Changing a nanobody against ATP synthase subunit delta

The target is ATP synthase subunit delta from Eubacteriales: MSQISHNYAHVLYELHVSKEAITFTTEVLSLNPILLDVLKNPTIPCTQKYNVIDRIFPKELQNFLKVLCFHHSAALLPEILDDYISYSHEQEGILDAVLTYTIKPDPTTTNRIKEALKTKYQKQDVNLTMQEDPALLGGFLINADGQELDYSMRGRLKQLQQKLTWR

The starting nanobody, numbered sequentially like the target, is: QVQLQESGGGLVQAGGSLRLSCAASRSLSSFRAMNWYRQPPGMQRELVATIYRGGLTDYADSVKGRFTISRDRARNTVYLQMNSLKPEDTGVYYCNARVSPSRYSGEQQYWGQGTQVTVSS

Here is the predicted structure of the unmutated complex.
């Protein structure tokens, strides 16, 4: 990711825009790719870009988007929004974690996993993404903070195979 | 460690289509972004397409409208659908994954071995 994108994301965070405004903007751009194309296009006058921004995007983000267009940096917007999410979670003590399983755990087990992760990583909250993978052969796998915690049968079998290979 | 395995390259006539696949050894949700790069013969590697964790995509101008990056989270696989191929699209295509910095390390990147795409006129 570029340093310029990181700097814009930090500025965006310090504008204290609502999570709803960020989510809406991301969704609109995702569903309507032409919008980013318009904002990026150097042959379109800034006044026309500003009119599009005023009509479509949340008021909280309008000036930020206009600044991007003025500096010819609208192409960075997808990266900026991703950097913003990562930065905001870091600042707010939110752990992004992925739980992969063969059989979906019940809500009680899911909550216990969240609480254990909060304690392990000293975080205020956990954003837990849940995903099924039958290839685990049972158990579960957790990806968090750049680490992989593998409690799956597939992982145990792989570790046993490695030990036998070195013998 | 993260392993990335590309497949789907080959020889195709100009105007044709190919679909590249990149299978990851880790959940796609654990990456900030997945990228496709290409290296044309005798040239520097260049970014072709990106898909971010949140689902937004971005493309090099040279492929916009012809290439589509997508993913299948259940199969931990990222795809590059390449339509209306031109001889200048010829090169080795690499899958790349970016992982967020952690308290233990800075941002990490992982690369696949590459898959050859050759577009004949």

All structures and binding effects here are computed predictions, and it would take experiments to confirm them.

Problem: What happens with L56G, in the nanobody's CDR2 loop?

Solution: The change is predicted to be strongly deleterious. Leu56 rests against Thr26, Leu29, Ser30 and Pro78 on the target's helices, whereas the glycine variant has no reliable modelled pose. Glycine probably leaves this partly hydrophobic patch uncovered and loosens the loop. The starting design remains the incumbent, the best design so far.

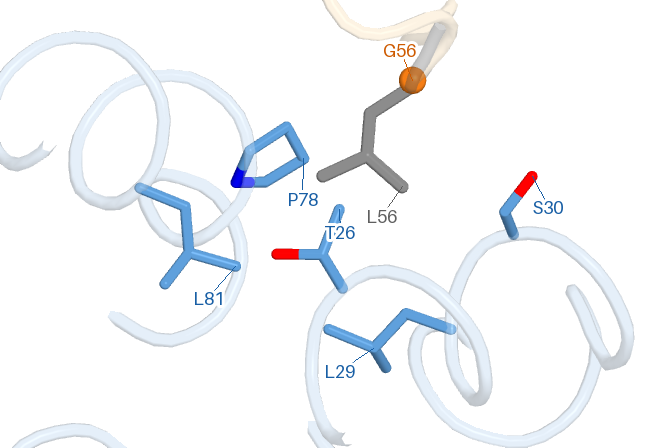
L56G near target Thr26, Leu29, Ser30 and Pro78, with the old side chain in gray, the new one in orange and the target's residues in blue. Each close-up shows one of several predicted models, with close polar atoms joined by dashes; the text counts only contacts that most of the models share.

Problem: How does S30D, in CDR1, affect the design?

Solution: The predicted effect is deleterious, and the change is dropped. The nanobody's Ser30 only grazes the target's Val98 and Asn143, and with aspartate no convincing pose emerges. A charge may be hard to accommodate here, though such faint contacts say little about the cause.

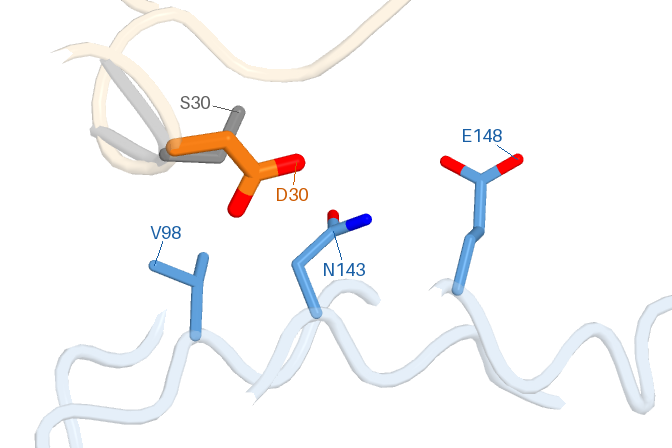
S30D beside target Val98, Asn143 and Glu148.

Problem: What comes of E107L, in CDR3?

Solution: This is predicted to be highly deleterious, so Glu107 stays. The glutamate merely brushes the target's Met1, yet the leucine variant cannot be placed on the target with confidence. The contacts do not explain so large a loss.

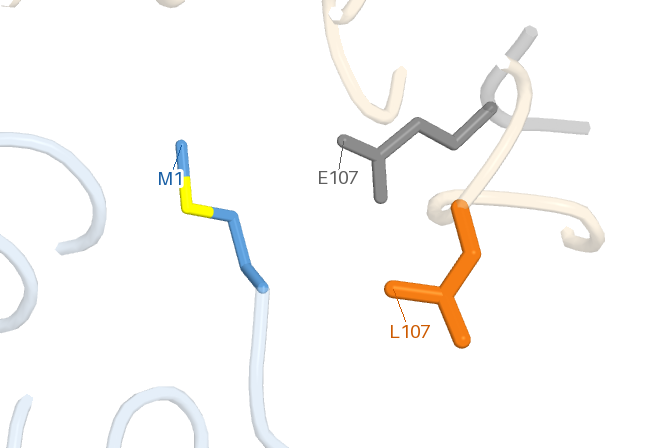
E107L next to target Met1.

Problem: What does R32K do in CDR1?

Solution: Lysine is predicted to be strongly beneficial, and this variant becomes the incumbent. Arg32 lies against the target's Met1 and forms salt bridges with Asp82 and Asp83. Lys32 keeps the bridge to Asp83 but otherwise turns to Glu79, packing against it and pairing with its charge. Both side chains are positive, so the gain plausibly comes from how the slimmer lysine fits this acidic helix. Elsewhere, the nanobody's Ser27 meets target Val98, and its Ser102 eases off target Asp145.

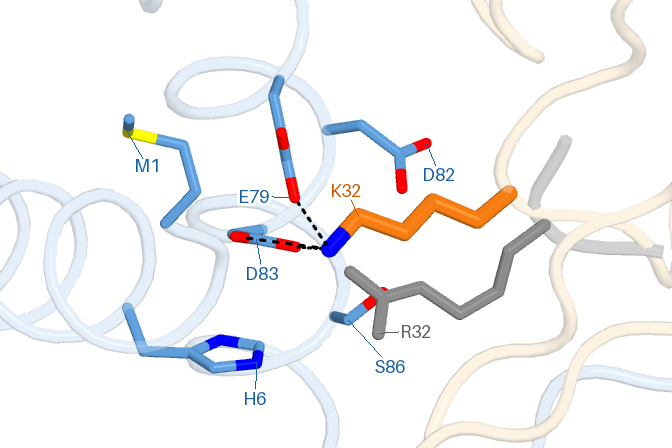
R32K with target Met1, Glu79, Asp82 and Asp83.

Problem: How does the incumbent respond to K32V in CDR1 together with R98L in CDR3?

Solution: The pair is predicted to be severely deleterious and is discarded. In the incumbent, Lys32 and Arg98 both form salt bridges with the target's Glu79, and Lys32 also reaches Asp83. The variant sits in a different pose, with Val32 against target Asp96, Val98 and Thr129, and Leu98 against Thr129 and Gln131. Removing both positive charges probably costs the nanobody its hold on the acidic helix, but the trial cannot apportion the loss.

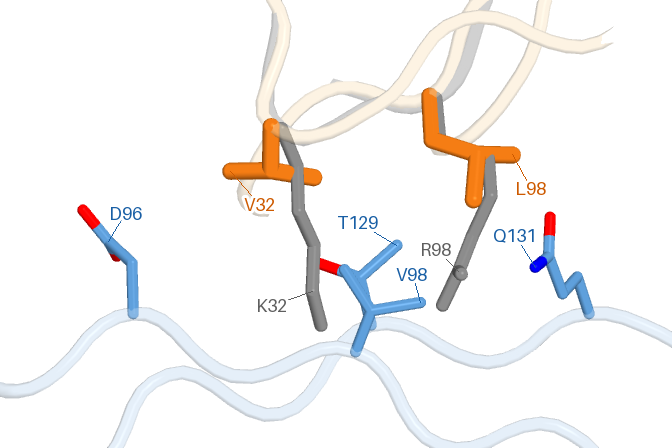
K32V and R98L with target Asp96, Val98, Thr129 and Gln131, the old binder overlaid on the new pose.

Problem: What about K32H in CDR1 with S102Y in CDR3?

Solution: A large deleterious effect is predicted, and the incumbent stands. Lys32 bridges to the target's Glu79 and Asp83, while Ser102 just skims Asp145; the variant finds no dependable pose. Histidine is shorter than lysine and mostly uncharged at neutral pH, so it would be a poor partner for those acids. The bulky tyrosine could also be responsible.

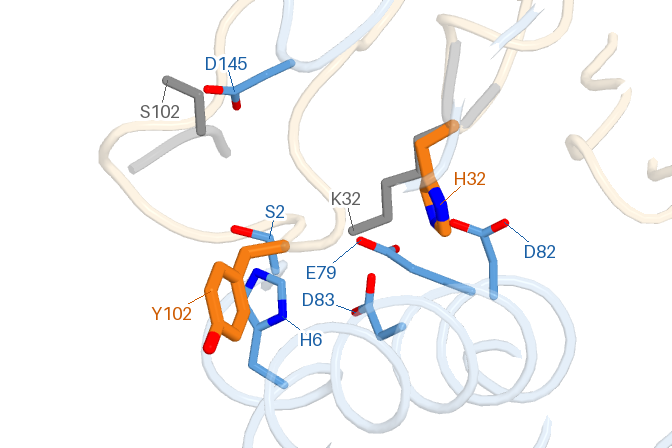
K32H and S102Y near target Glu79, Asp83 and Asp145.

Problem: What is the effect of G54L, in CDR2?

Solution: The change is predicted to be beneficial and joins the incumbent. Gly54 hardly reaches the target's Thr26, but Leu54 nestles against Thr26, Leu81, Asp82 and Ile85. The likely gain is the burial of hydrophobic surface that glycine leaves open, right beside the patch covered by the nanobody's Leu56.

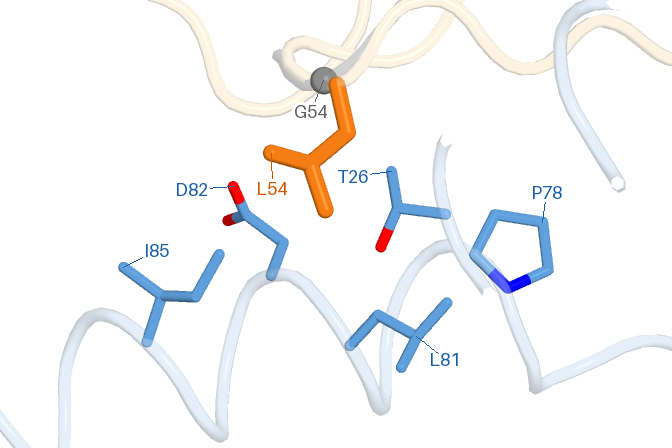
G54L among target Thr26, Leu81, Asp82 and Ile85.

Problem: How do Y52W in CDR2 and R103Y in CDR3 fare together?

Solution: In combination they are predicted to be beneficial, and both are carried forward. Trp52 lies on the target's Pro78 and Glu79, just as Tyr52 does. Arg103 has no lasting contact in the incumbent, whereas Tyr103 packs against target His6, His10, Asp83, Ser86 and Tyr87 and hydrogen bonds to His10. The neighboring Tyr104 also gains packing on target Glu90 and a hydrogen bond to Gln91. A ring tipped with a hydroxyl suits this mix of aromatic and polar residues, which makes Tyr103 a plausible contributor, although neither change is tested alone.

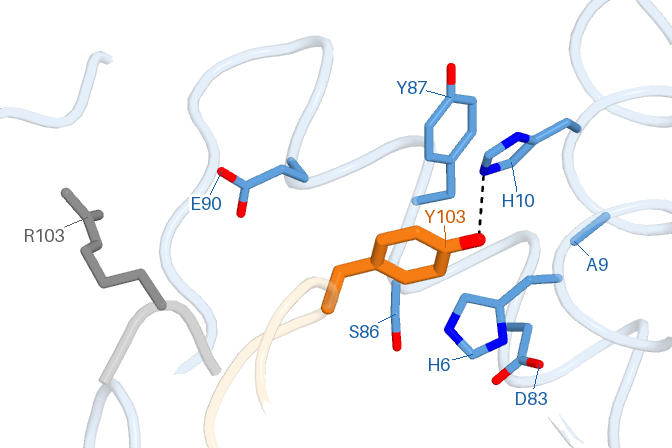
R103Y with target His6, His10, Asp83, Ser86 and Tyr87, the old binder overlaid on the new pose.

Problem: What follows from S100R, in CDR3?

Solution: The prediction is neutral, and the incumbent keeps its serine. Ser100 makes no consistent contact, while Arg100 leans on the target's Met1 and hydrogen bonds to His6. Those contacts may only repay the cost of immobilizing a long, flexible side chain.

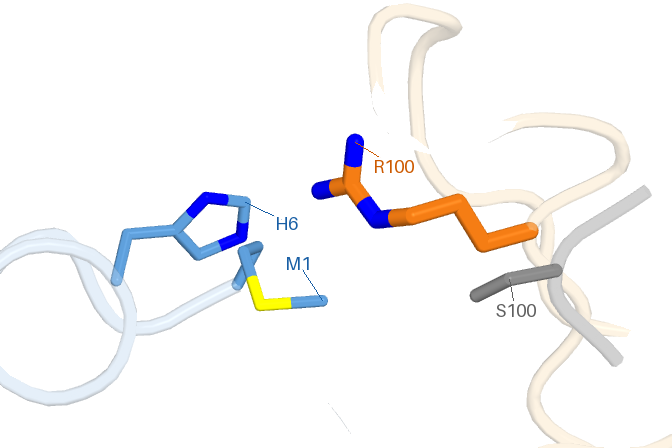
S100R beside target Met1 and His6.

Problem: What does V99Y, also in CDR3, do to the design?

Solution: Tyrosine is predicted to be beneficial, giving a new incumbent. Val99 has no stable contact with the target, and Tyr99 only grazes Gly146 in a target loop. Meanwhile, the nanobody's Tyr103 loses its packing on target His10. These contacts do not account for the gain; an effect on the shape of CDR3 is one possibility.

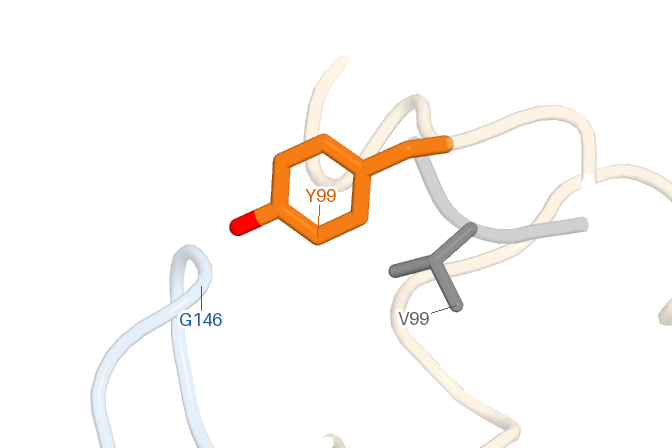
V99Y near target Gly146.

Problem: How does the design take S30R, in CDR1?

Solution: Arginine is predicted to be deleterious and is not kept. The nanobody's Ser30 now lightly touches target Gly146. Arg30 packs on that glycine and hydrogen bonds to its backbone and to Asn143. However, the nanobody loses packing of Ser27 on target Asn143, Arg53 on Asp82 and Pro101 on Gly146. Since aspartate also fares worse here, the position seems to prefer a small, uncharged side chain that leaves its neighbors undisturbed.

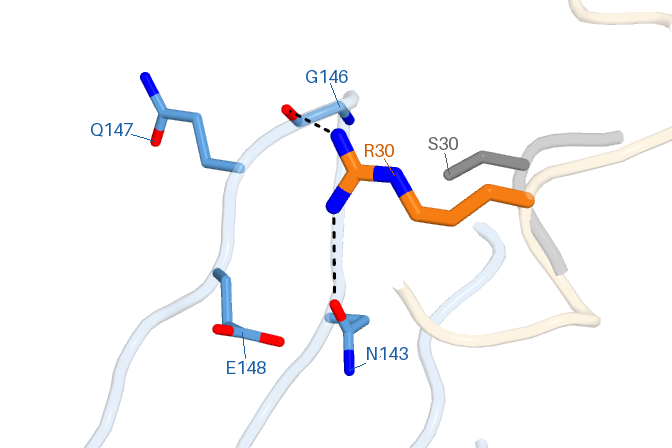
S30R with target Asn143, Gly146, Gln147 and Glu148.

Problem: What results from S27N in CDR1 plus D58Y in CDR2?

Solution: Together they are predicted to be neutral, so neither is adopted. Asn27 rests on the target's Asn143 as Ser27 does. Asp58 forms a salt bridge with target Lys40 but also sits near the like charge of Asp37, while Tyr58 makes only glancing contact with Lys40. Losing an attraction and a repulsion at once may roughly cancel out.

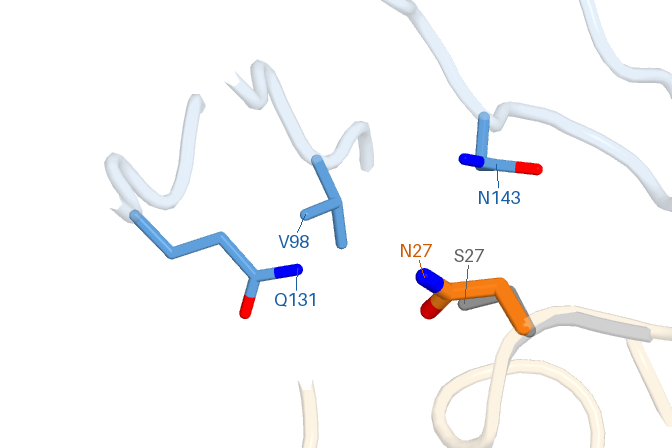
S27N near target Val98, Gln131 and Asn143.

Problem: What difference does L56I make in CDR2?

Solution: The swap is predicted to be neutral, and Leu56 stays. Both side chains sit on the target's Leu29 and Pro78, although with isoleucine the nanobody's Leu54 slips off target Thr26. Taken with the glycine result, this suggests that hydrophobic bulk matters more here than the exact branching.

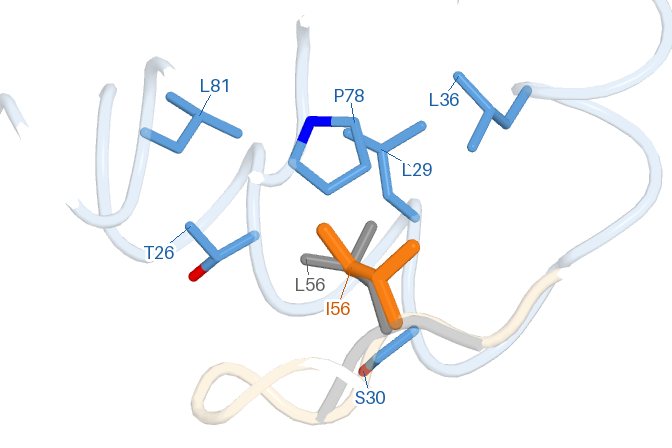
L56I among target Thr26, Leu29, Pro78 and Leu81.

Problem: What happens with W52R, in CDR2?

Solution: A deleterious effect is predicted, leaving the incumbent in place. Trp52 packs against the target's Pro78 and Glu79. Arg52 still touches Pro78 and trades the packing on Glu79 for a salt bridge, while the backbone of the nanobody's Arg73 gains a hydrogen bond to target Gln131. An aromatic face probably covers the proline better, and Glu79 already has positive partners in the nanobody's Lys32 and Arg98.

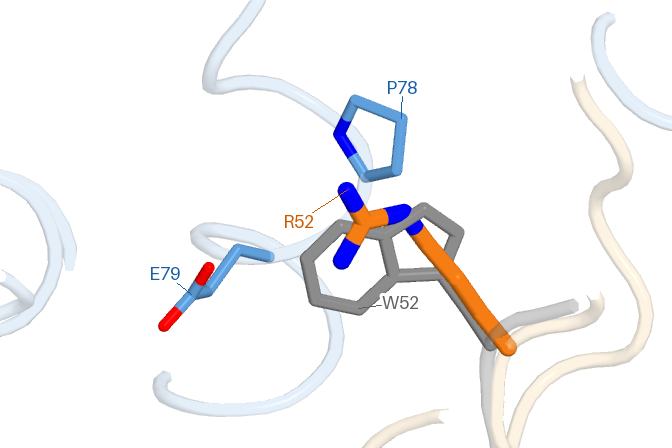
W52R beside target Pro78 and Glu79.

Problem: How does W52Y in CDR2 combine with R98Y in CDR3?

Solution: The combination is predicted to be neutral and is not taken up. Tyr52 keeps tryptophan's contact with target Pro78 but not with Glu79. Tyr98 gives up arginine's salt bridge to Glu79 and lies on target Met1, and the nanobody's Lys32 also loses its hold on Glu79. New hydrogen bonds, from the nanobody's Tyr103 to target His6 and from its Glu107 to the backbone of Met1, may compensate. The bridges to Glu79 thus appear replaceable in this setting.

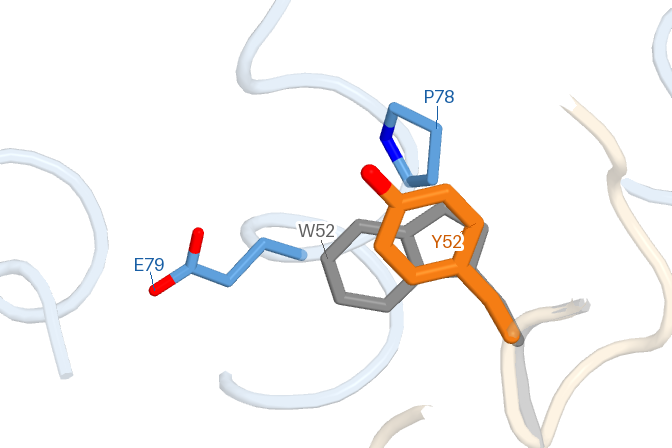
W52Y beside target Pro78 and Glu79.

The best design overall carries R32K, Y52W, G54L, V99Y and R103Y. It is predicted to be far better than the start, with a confidently modelled interface.

Its sequence is: QVQLQESGGGLVQAGGSLRLSCAASRSLSSFKAMNWYRQPPGMQRELVATIWRLGLTDYADSVKGRFTISRDRARNTVYLQMNSLKPEDTGVYYCNARYSPSYYSGEQQYWGQGTQVTVSS

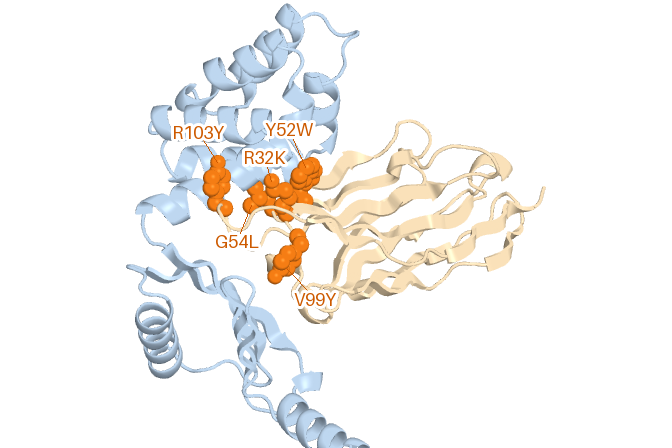
The whole final complex, with the target in pale blue, the nanobody in pale orange and the side chains that differ from the start as orange spheres.

For this target, the predictions favor a nanobody that covers the hydrophobic surface of the helices and meets the acids beside it. In CDR2, that means leucine at 54 against target Thr26, Leu81 and Ile85, leucine or isoleucine at 56 against Leu29 and Pro78, and an aromatic ring at 52 over Pro78. Lysine is the preferred residue at 32, facing target Glu79 and Asp83, with Arg53 and Arg98 adding salt bridges to Asp82 and Glu79. In CDR3, the favored design sets Tyr103 among target His6, His10 and Tyr87, and Tyr104 against Glu90 and Gln91. Tyr99 and Glu107 are also preferred, for reasons their contacts leave unclear.

The predictions weigh against glycine at 56, arginine at 52, aspartate or arginine at 30, leucine at 107, and removing the positive charges at 32 and 98 together. They also give no reason to add a hydrogen bond or salt bridge at the expense of existing packing.